# Fitting a helical minibinder to the charged and nonpolar surfaces of RecX

The site on the regulatory protein RecX from Flavobacterium posed a problem of mixed chemistry. Lysines and arginines lay among aromatic rings, while another stretch offered largely nonpolar side chains. Covering a charge costs it some of its surrounding water, so a binder had to repay that cost while also fitting the greasy surfaces.

The target sequence, possibly a single domain of the protein, was: MNMIPQAIDLIVVHLITHNFLNEERFARSFARGKHRFKKWGRFRIESELKSRHISSYNITKALQEIPKEVYWTTFHELAEKHWESIKIQNLQQKRKKFCDFLLRKGYETSLIFEKLNDLEKGITSEW

The starting binder, a 64-residue design with two helices, was: QPLSPFTKSLILRVALRRYRRRLARAAARLAAVDPDDDDILEDIRDDIDDAQEDFQQALRLVSQ

Folding the sequences together gives this model.
Amino acid sequence: MNMIPQAIDLIVVHLITHNFLNEERFARSFARGKHRFKKWGRFRIESELKSRHISSYNITKALQEIPKEVYWTTFHELAEKHWESIKIQNLQQKRKKFCDFLLRKGYETSLIFEKLNDLEKGITSEW
Amino acid sequence: QPLSPFTKSLILRVALRRYRRRLARAAARLAAVDPDDDDILEDIRDDIDDAQEDFQQALRLVSQ
């Protein structure tokens, strides 16, 4: 007997997630771990939690697990390191590689463009 | 609440299928990637790591 594979996947993902007994605790741990160890931005963390059928309420709680100053520091350090690591001489190509990397990590476009402008002017974090 | 052997088997079967699907996607991306594109390689590694973590979570669930 065959169930539709997509429906089966949704049922099992729900069972895995909600058999954790505390959806909020799972979401908080996920957000904290992915930001700390993979340097993911909020959009990627949110997208991955949505794919696991975490409620909007608990996604909001999970993102609060990352203090604003930690998020800011992690982003700026990552962006500065990545900008310096790009060996491409063509500035337009370097900009695209920089932005694509941070977008894949899930950072906000406004934050990325503001940082790009600063880096092109030679402005870096003083922290 | 203990999980039945039937439910455990279903969870593992689905978890393995999802893991296999994510690894196949990563392999396809790797075959198409410029091997000097470190950013894409890092992203593929992140996807593989996340897929492995999801599978390990399913294993932990059925071990309860």

All structures and binding effects described here were predicted by computer, and none was measured at the bench. Each mutant was made by substituting binder residues in the running best, initially the starting design.

## The second helix and the binder's N-terminal end

The first mutant was p.Ile40Glu/p.Gln57Tyr, on the second helix, where Ile40 had rested against target Arg104 and Gln57 had lacked a steady partner. It was predicted to bind worse and was set aside. Glu40 formed a salt bridge with target Arg104 and Tyr57 reached target Leu21, reasonable contacts that did not explain the decline.

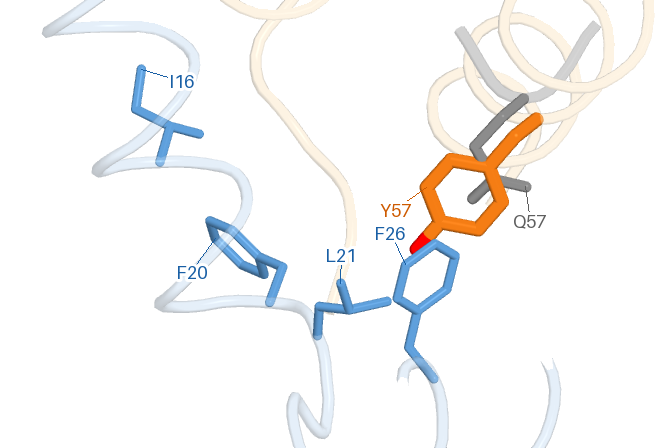
The p.Gln57Tyr substitution is shown with the old side chain gray, the new one orange, and target Ile16, Phe20, Leu21 and Phe26 blue. Throughout, dashed lines are the polar contacts of just the one model drawn; the discussion ignores those that don't recur across predictions.

In p.Glu42Arg/p.Asp47Glu, both changes fell on acids of that helix. Glu42 had lain against target Phe101 and paired with Lys105, and Asp47 had paired with target Arg44. The predicted effect was strongly negative, and the binder could not be placed reliably. An arginine facing target Lys105 was a plausible cause, though the longer acid at position 47 may have contributed.

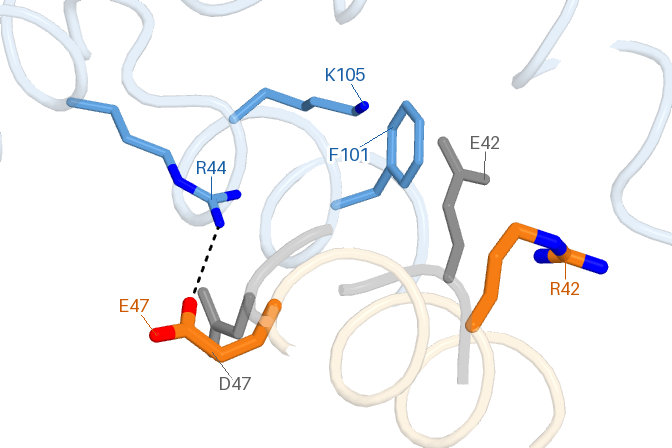
The p.Glu42Arg/p.Asp47Glu substitutions appear with target Arg44, Phe101 and Lys105.

Next, p.Leu3Arg/p.Ile11Leu changed a loop leucine with no regular contact and a first-helix isoleucine touching target Ile16. Predicted binding was essentially unchanged, so the starting design stayed. Leu11 kept that contact, while binder Arg3 and Thr7 met target Phe20 without evident net benefit.

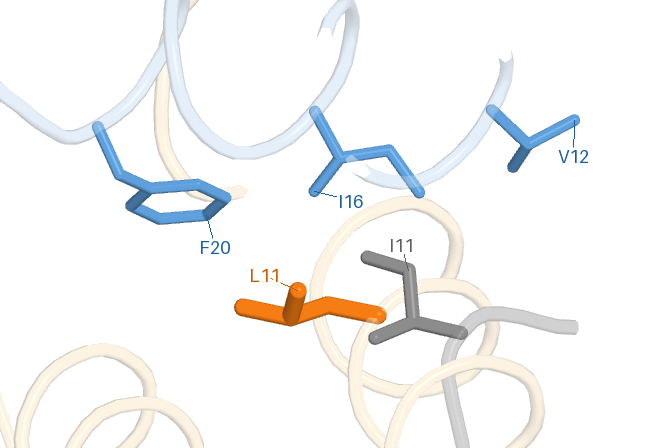
The p.Ile11Leu substitution is drawn with target Val12, Ile16 and Phe20.

## Along the helix facing the basic surface

The single substitution p.Asp47Asn removed the charge from the binder's salt-bridge partner for target Arg44. This mutant was predicted to bind better and became the running best. Asn47 hydrogen-bonded to the same arginine, and binder Asp46 gained a hydrogen bond to target Trp40. Perhaps the amide preserved a polar contact while easing the crowding of negative charge along the helix.

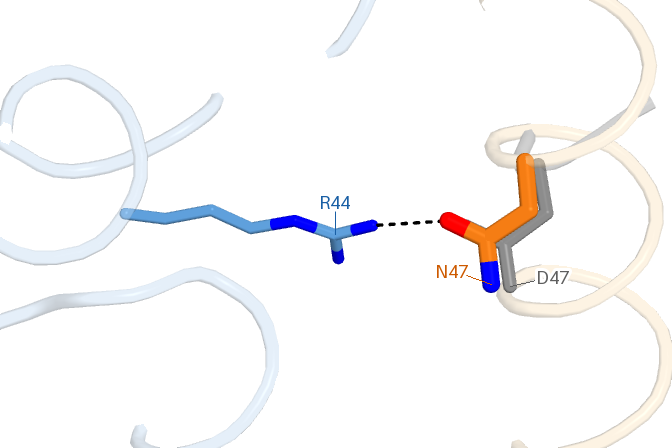
The p.Asp47Asn substitution is shown beside target Arg44.

The mutant p.Asp46Trp/p.Gln57Tyr put two aromatics on the second helix. Asp46 had engaged target Lys38, Lys105 and Trp40, and Gln57 by now touched target Ile16. The mutant was predicted to bind far worse, with no dependable arrangement of the complex. Exchanging a well-connected acid for a bulky ring seemed the likelier cause, although Tyr57 could not be cleared.

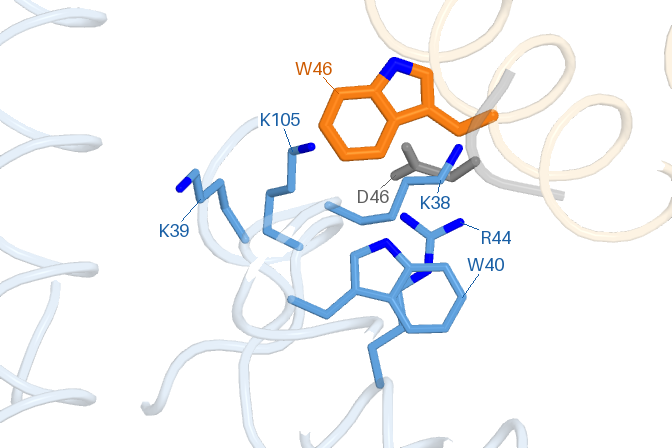
The p.Asp46Trp substitution appears among target Lys38, Lys39, Trp40, Arg44 and Lys105.

With p.Ile48Val/p.Gln57Met, the glutamine against target Ile16 changed alongside an isoleucine that had no steady target contact. The predicted effect was positive, and both substitutions were carried forward. Met57 settled against target Leu21 and Phe26, while Val48 stayed out of the interface. Elsewhere, binder Asp50 gained packing against target Lys34, and binder Val14 and Leu61 left target Val12 and Ile16, respectively. Flexible, nonpolar methionine probably suited its new neighbours, but its contribution was not isolated.

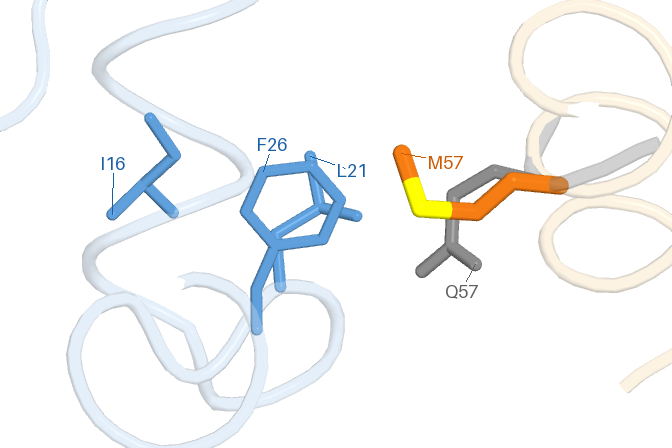
The p.Gln57Met substitution is drawn with target Ile16, Leu21 and Phe26.

In p.Leu10Val/p.Asp39Asn, the first-helix leucine had no steady partner at that stage. Asp39, near the start of the second helix, had hydrogen-bonded to target His82, paired with Lys97 and leaned on Phe101. Predicted binding fell sharply, and no trustworthy placement emerged. Losing the charge opposite target Lys97 may have been responsible, though valine also tends to destabilize helices.

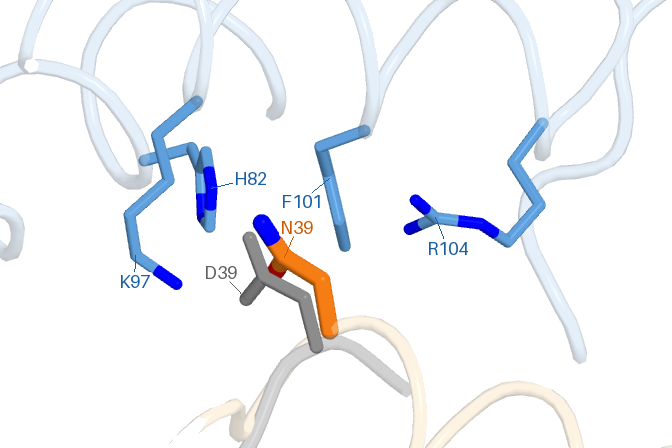
The p.Asp39Asn substitution, overlaid on the earlier design's pose, is shown with target His82, Lys97, Phe101 and Arg104.

Then came p.Ala15Asn/p.Asp50Thr. Ala15, on the first helix, had made no lasting contact, whereas Asp50 had bridged to target Lys34 and Arg52 while sitting near the like charge of Glu48. The pair was predicted to bind better and joined the running best. Thr50 packed against target Phe30 and Lys34 and hydrogen-bonded to the lysine. Asn15 only grazed target Val13, and binder Leu10 gained contact with target Asp9. Threonine plausibly relieved repulsion while offering both a methyl and a hydroxyl to a mixed surface, although Asn15 may have shared the credit.

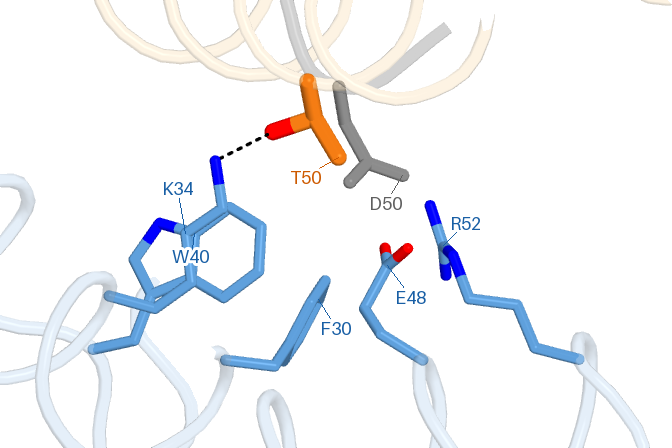
The p.Asp50Thr substitution appears with target Phe30, Lys34, Trp40, Glu48 and Arg52.

## The two flanks of the interface

The mutant p.Ile11Tyr/p.Asn47Trp enlarged a residue now touching target Val13 and the amide bonded to target Arg44. Its predicted effect was negative. Tyr11 reached target Ile16 and hydrogen-bonded to Thr17, but Trp47 merely brushed target Arg44 and Glu48. Binder Thr7 lost target Ile16, and binder Leu10 lost target Asp9 and Val13. The rings apparently cost more in existing contacts than they added.

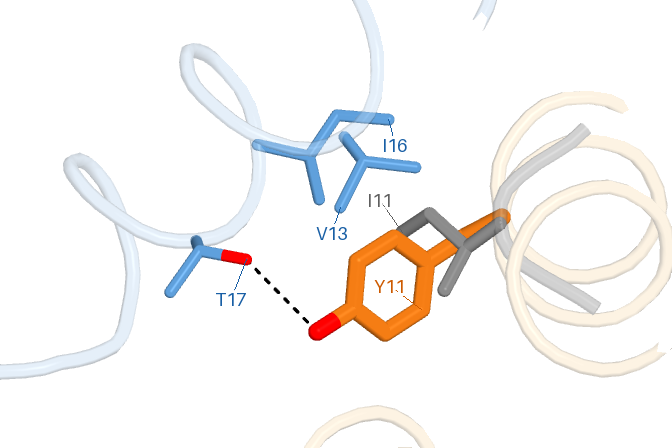
The p.Ile11Tyr substitution is shown with target Val13, Ile16 and Thr17.

On its own, p.Asp39Tyr replaced the acid held by target His82, Lys97 and Phe101. It was predicted to bind far worse. Tyrosine packed against those residues and target Ile86, but made neither the hydrogen bond nor the salt bridge. Binder Asp37 paired with target Lys97 without rescuing the result. Together with the earlier asparagine mutant, this suggested that the position needed a compact carboxylate more than extra surface.

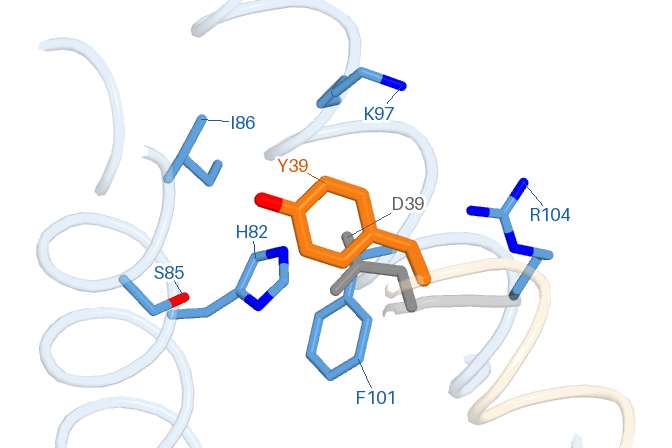
The p.Asp39Tyr substitution is drawn among target His82, Ser85, Ile86, Lys97, Phe101 and Arg104.

In p.Arg17Ile/p.Ile40Asp, the first-helix arginine had rested on target Gln6 and the isoleucine on target Arg104. A large negative effect was predicted. Neither replacement found a steady partner, and the binder shifted, its Leu3, Thr7 and Leu10 losing target Phe20, Ile16 and Asp9, respectively. Both acids tried at position 40 had now appeared in poorer mutants, hinting that nonpolar packing suited this target arginine, though neither was tested alone.

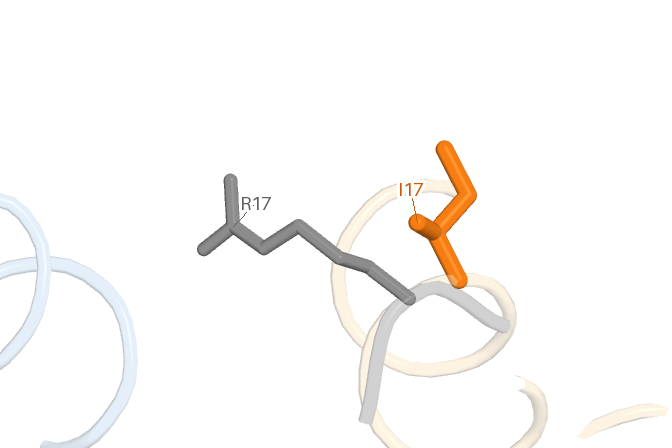
The p.Arg17Ile substitution is shown with the old binder laid onto the new pose and no target residue near enough to draw.

For p.Leu3Phe/p.Asp49Asn, the loop leucine had been touching target Phe20, and the second-helix aspartate had formed a salt bridge with target Lys38. This mutant was predicted to bind worse. Phe3 spanned target Ile16 and Phe20, Asn49 held the lysine through packing and a hydrogen bond, and binder Asp37 paired with target Lys97. The lost charge may have outweighed these gains, in which case the exchange that helped at position 47 did not transfer here.

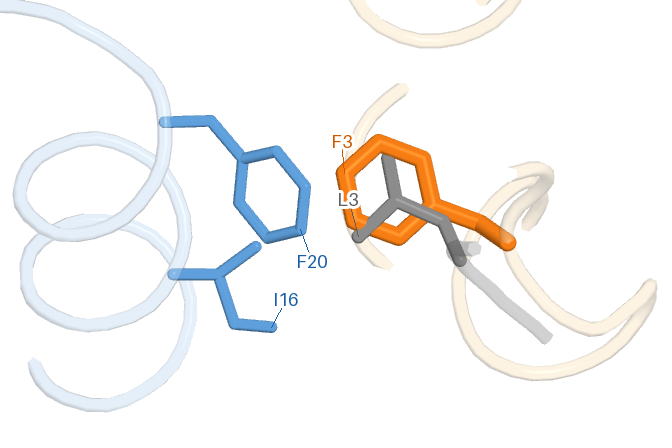
The p.Leu3Phe substitution appears beside target Ile16 and Phe20.

## The first helix and the target's central lysines

The mutant p.Arg17Glu/p.Asp46Ala reversed the charge beside target Gln6 and truncated the acid lodged among target Lys38, Trp40 and Lys105. It was predicted to bind much worse, leaving the binder's position uncertain. Since alanine is small, bulk alone seemed unlikely to explain the trouble at position 46. Lost polar bonds fitted better, with Glu17 a possible contributor.

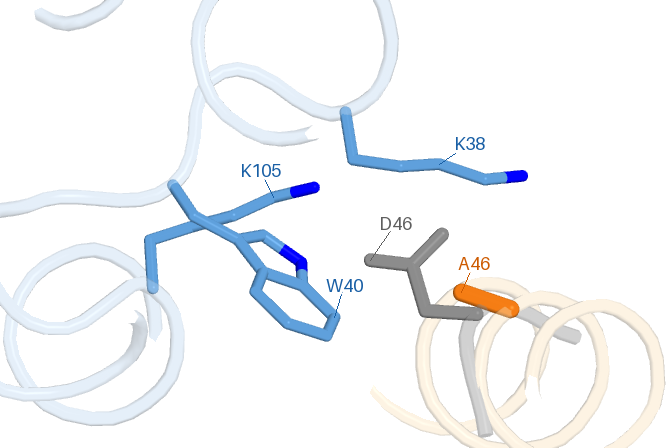
The p.Asp46Ala substitution, superimposed on the earlier design's pose, is drawn with target Lys38, Trp40 and Lys105.

With p.Leu10Arg/p.Glu53Asp, the changes fell on a leucine covering target Asp9, Val12 and Val13 and a second-helix glutamate paired with target Lys34. The predicted effect was about neutral, and the running best stood. Arg10 still touched the valines, both it and binder Arg13 formed salt bridges with target Asp9, and Asp53 kept the lysine. The added ion pairs may only have repaid the cost of displacing water.

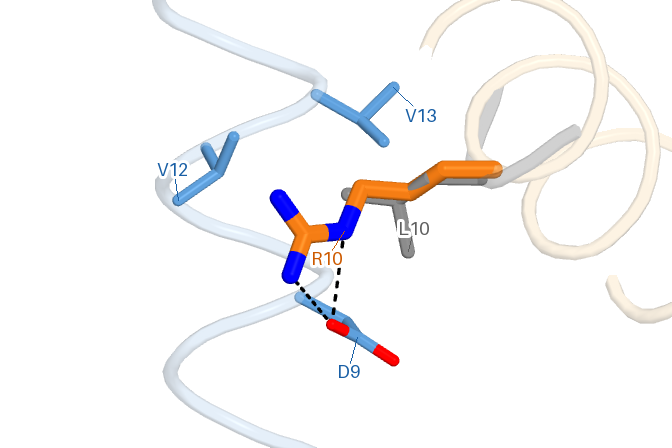
The p.Leu10Arg substitution is shown with target Asp9, Val12 and Val13.

Next, p.Asp37Gln/p.Asp46Met altered a loop acid in glancing contact with target Lys97 and, again, the partner of target Lys38, Trp40 and Lys105. The predicted effect was strongly negative, and the complex could not be modelled with confidence. Tryptophan, alanine and methionine at position 46 had all fared alike, pointing to the missing carboxylate, although each came with another substitution.

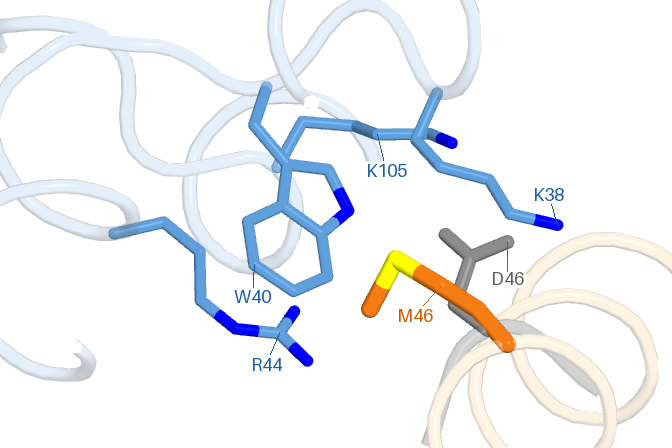
The p.Asp46Met substitution, placed on the earlier design's pose, appears with target Lys38, Trp40, Arg44 and Lys105.

Both changes in p.Ile11Pro/p.Arg17Lys lay in the first helix, at residues touching target Val13 and Gln6, respectively. Far worse binding was predicted. Neither new residue held a contact, and the binder moved, its Leu3 leaving target Phe20 and its Leu10 leaving target Asp9 and Val13, though its Asp39 gained packing against target Lys97. Proline, which cannot donate a backbone hydrogen bond, probably distorted the helix.

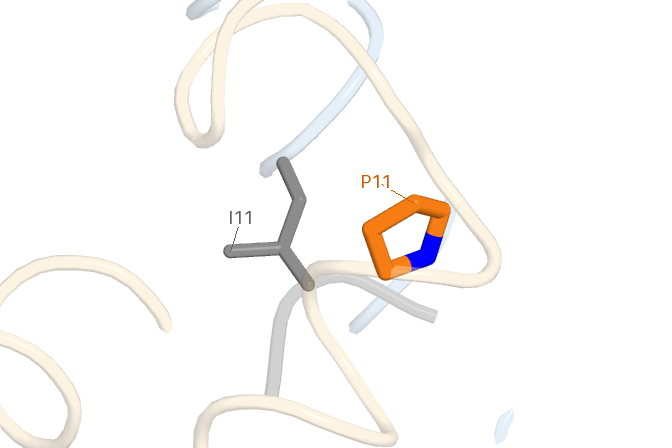
The p.Ile11Pro substitution is shown with the old binder overlaid on the new pose and no target residue within drawing distance.

The mutant p.Arg22Lys/p.Thr50Asp changed a first-helix arginine near the like charge of target Arg52 and the threonine against target Phe30 and Lys34. It was predicted to bind worse. Lys22 remained close to the target arginine. Asp50 regained salt bridges to target Lys34 and Arg52 and touched Trp40, but lost Phe30 and again approached Glu48. This supported the earlier reading of threonine without isolating it.

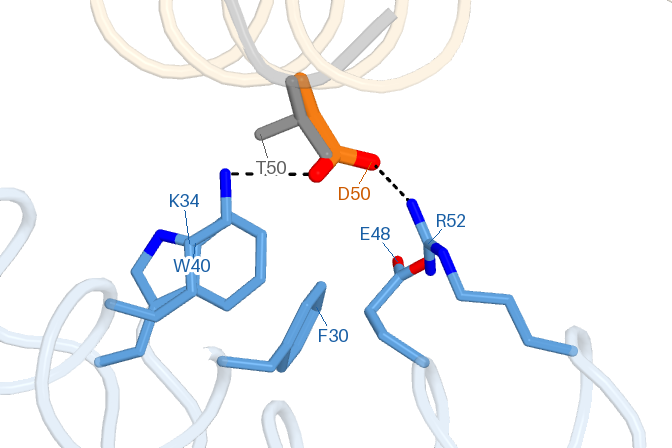
The p.Thr50Asp substitution is drawn with target Phe30, Lys34, Trp40, Glu48 and Arg52.

## The interface as a whole

The overall best design carried p.Ala15Asn/p.Asp47Asn/p.Ile48Val/p.Asp50Thr/p.Gln57Met. It was predicted to bind far better than the start, with a confidently modelled interface.

Its sequence was: QPLSPFTKSLILRVNLRRYRRRLARAAARLAAVDPDDDDILEDIRDNVDTAQEDFQMALRLVSQ

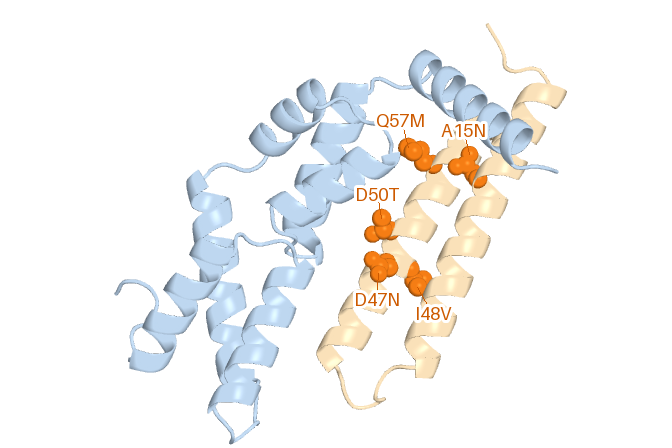
The final complex is shown with the target pale blue, the binder pale orange and the side chains that differ from the start as orange spheres.

The predictions favored acids at selected places on the binder's second helix, most clearly Asp39 against target His82 and Lys97, and Asp46 among target Lys38, Trp40 and Lys105. Binder Glu42 and Asp49 had weaker support from paired substitutions, while Asp43, Glu53 and Asp54 supplied further salt bridges. Between these acids, the predictions preferred compact neutral polar residues: asparagine at 47 facing target Arg44, and probably threonine at 50 beside target Phe30 and Lys34.

On the nonpolar side, the favored design placed a flexible methionine at 57 against target Leu21 and Phe26, and an intact first helix presented Thr7, Leu10, Ile11 and Val14 to the target stretch from Asp9 to Ile16. The predictions argued against removing the anchoring carboxylates and, less certainly, against acids at binder positions 40 and 50, a positive charge at 42, large rings at 11, 47 and 57, and proline within the first helix.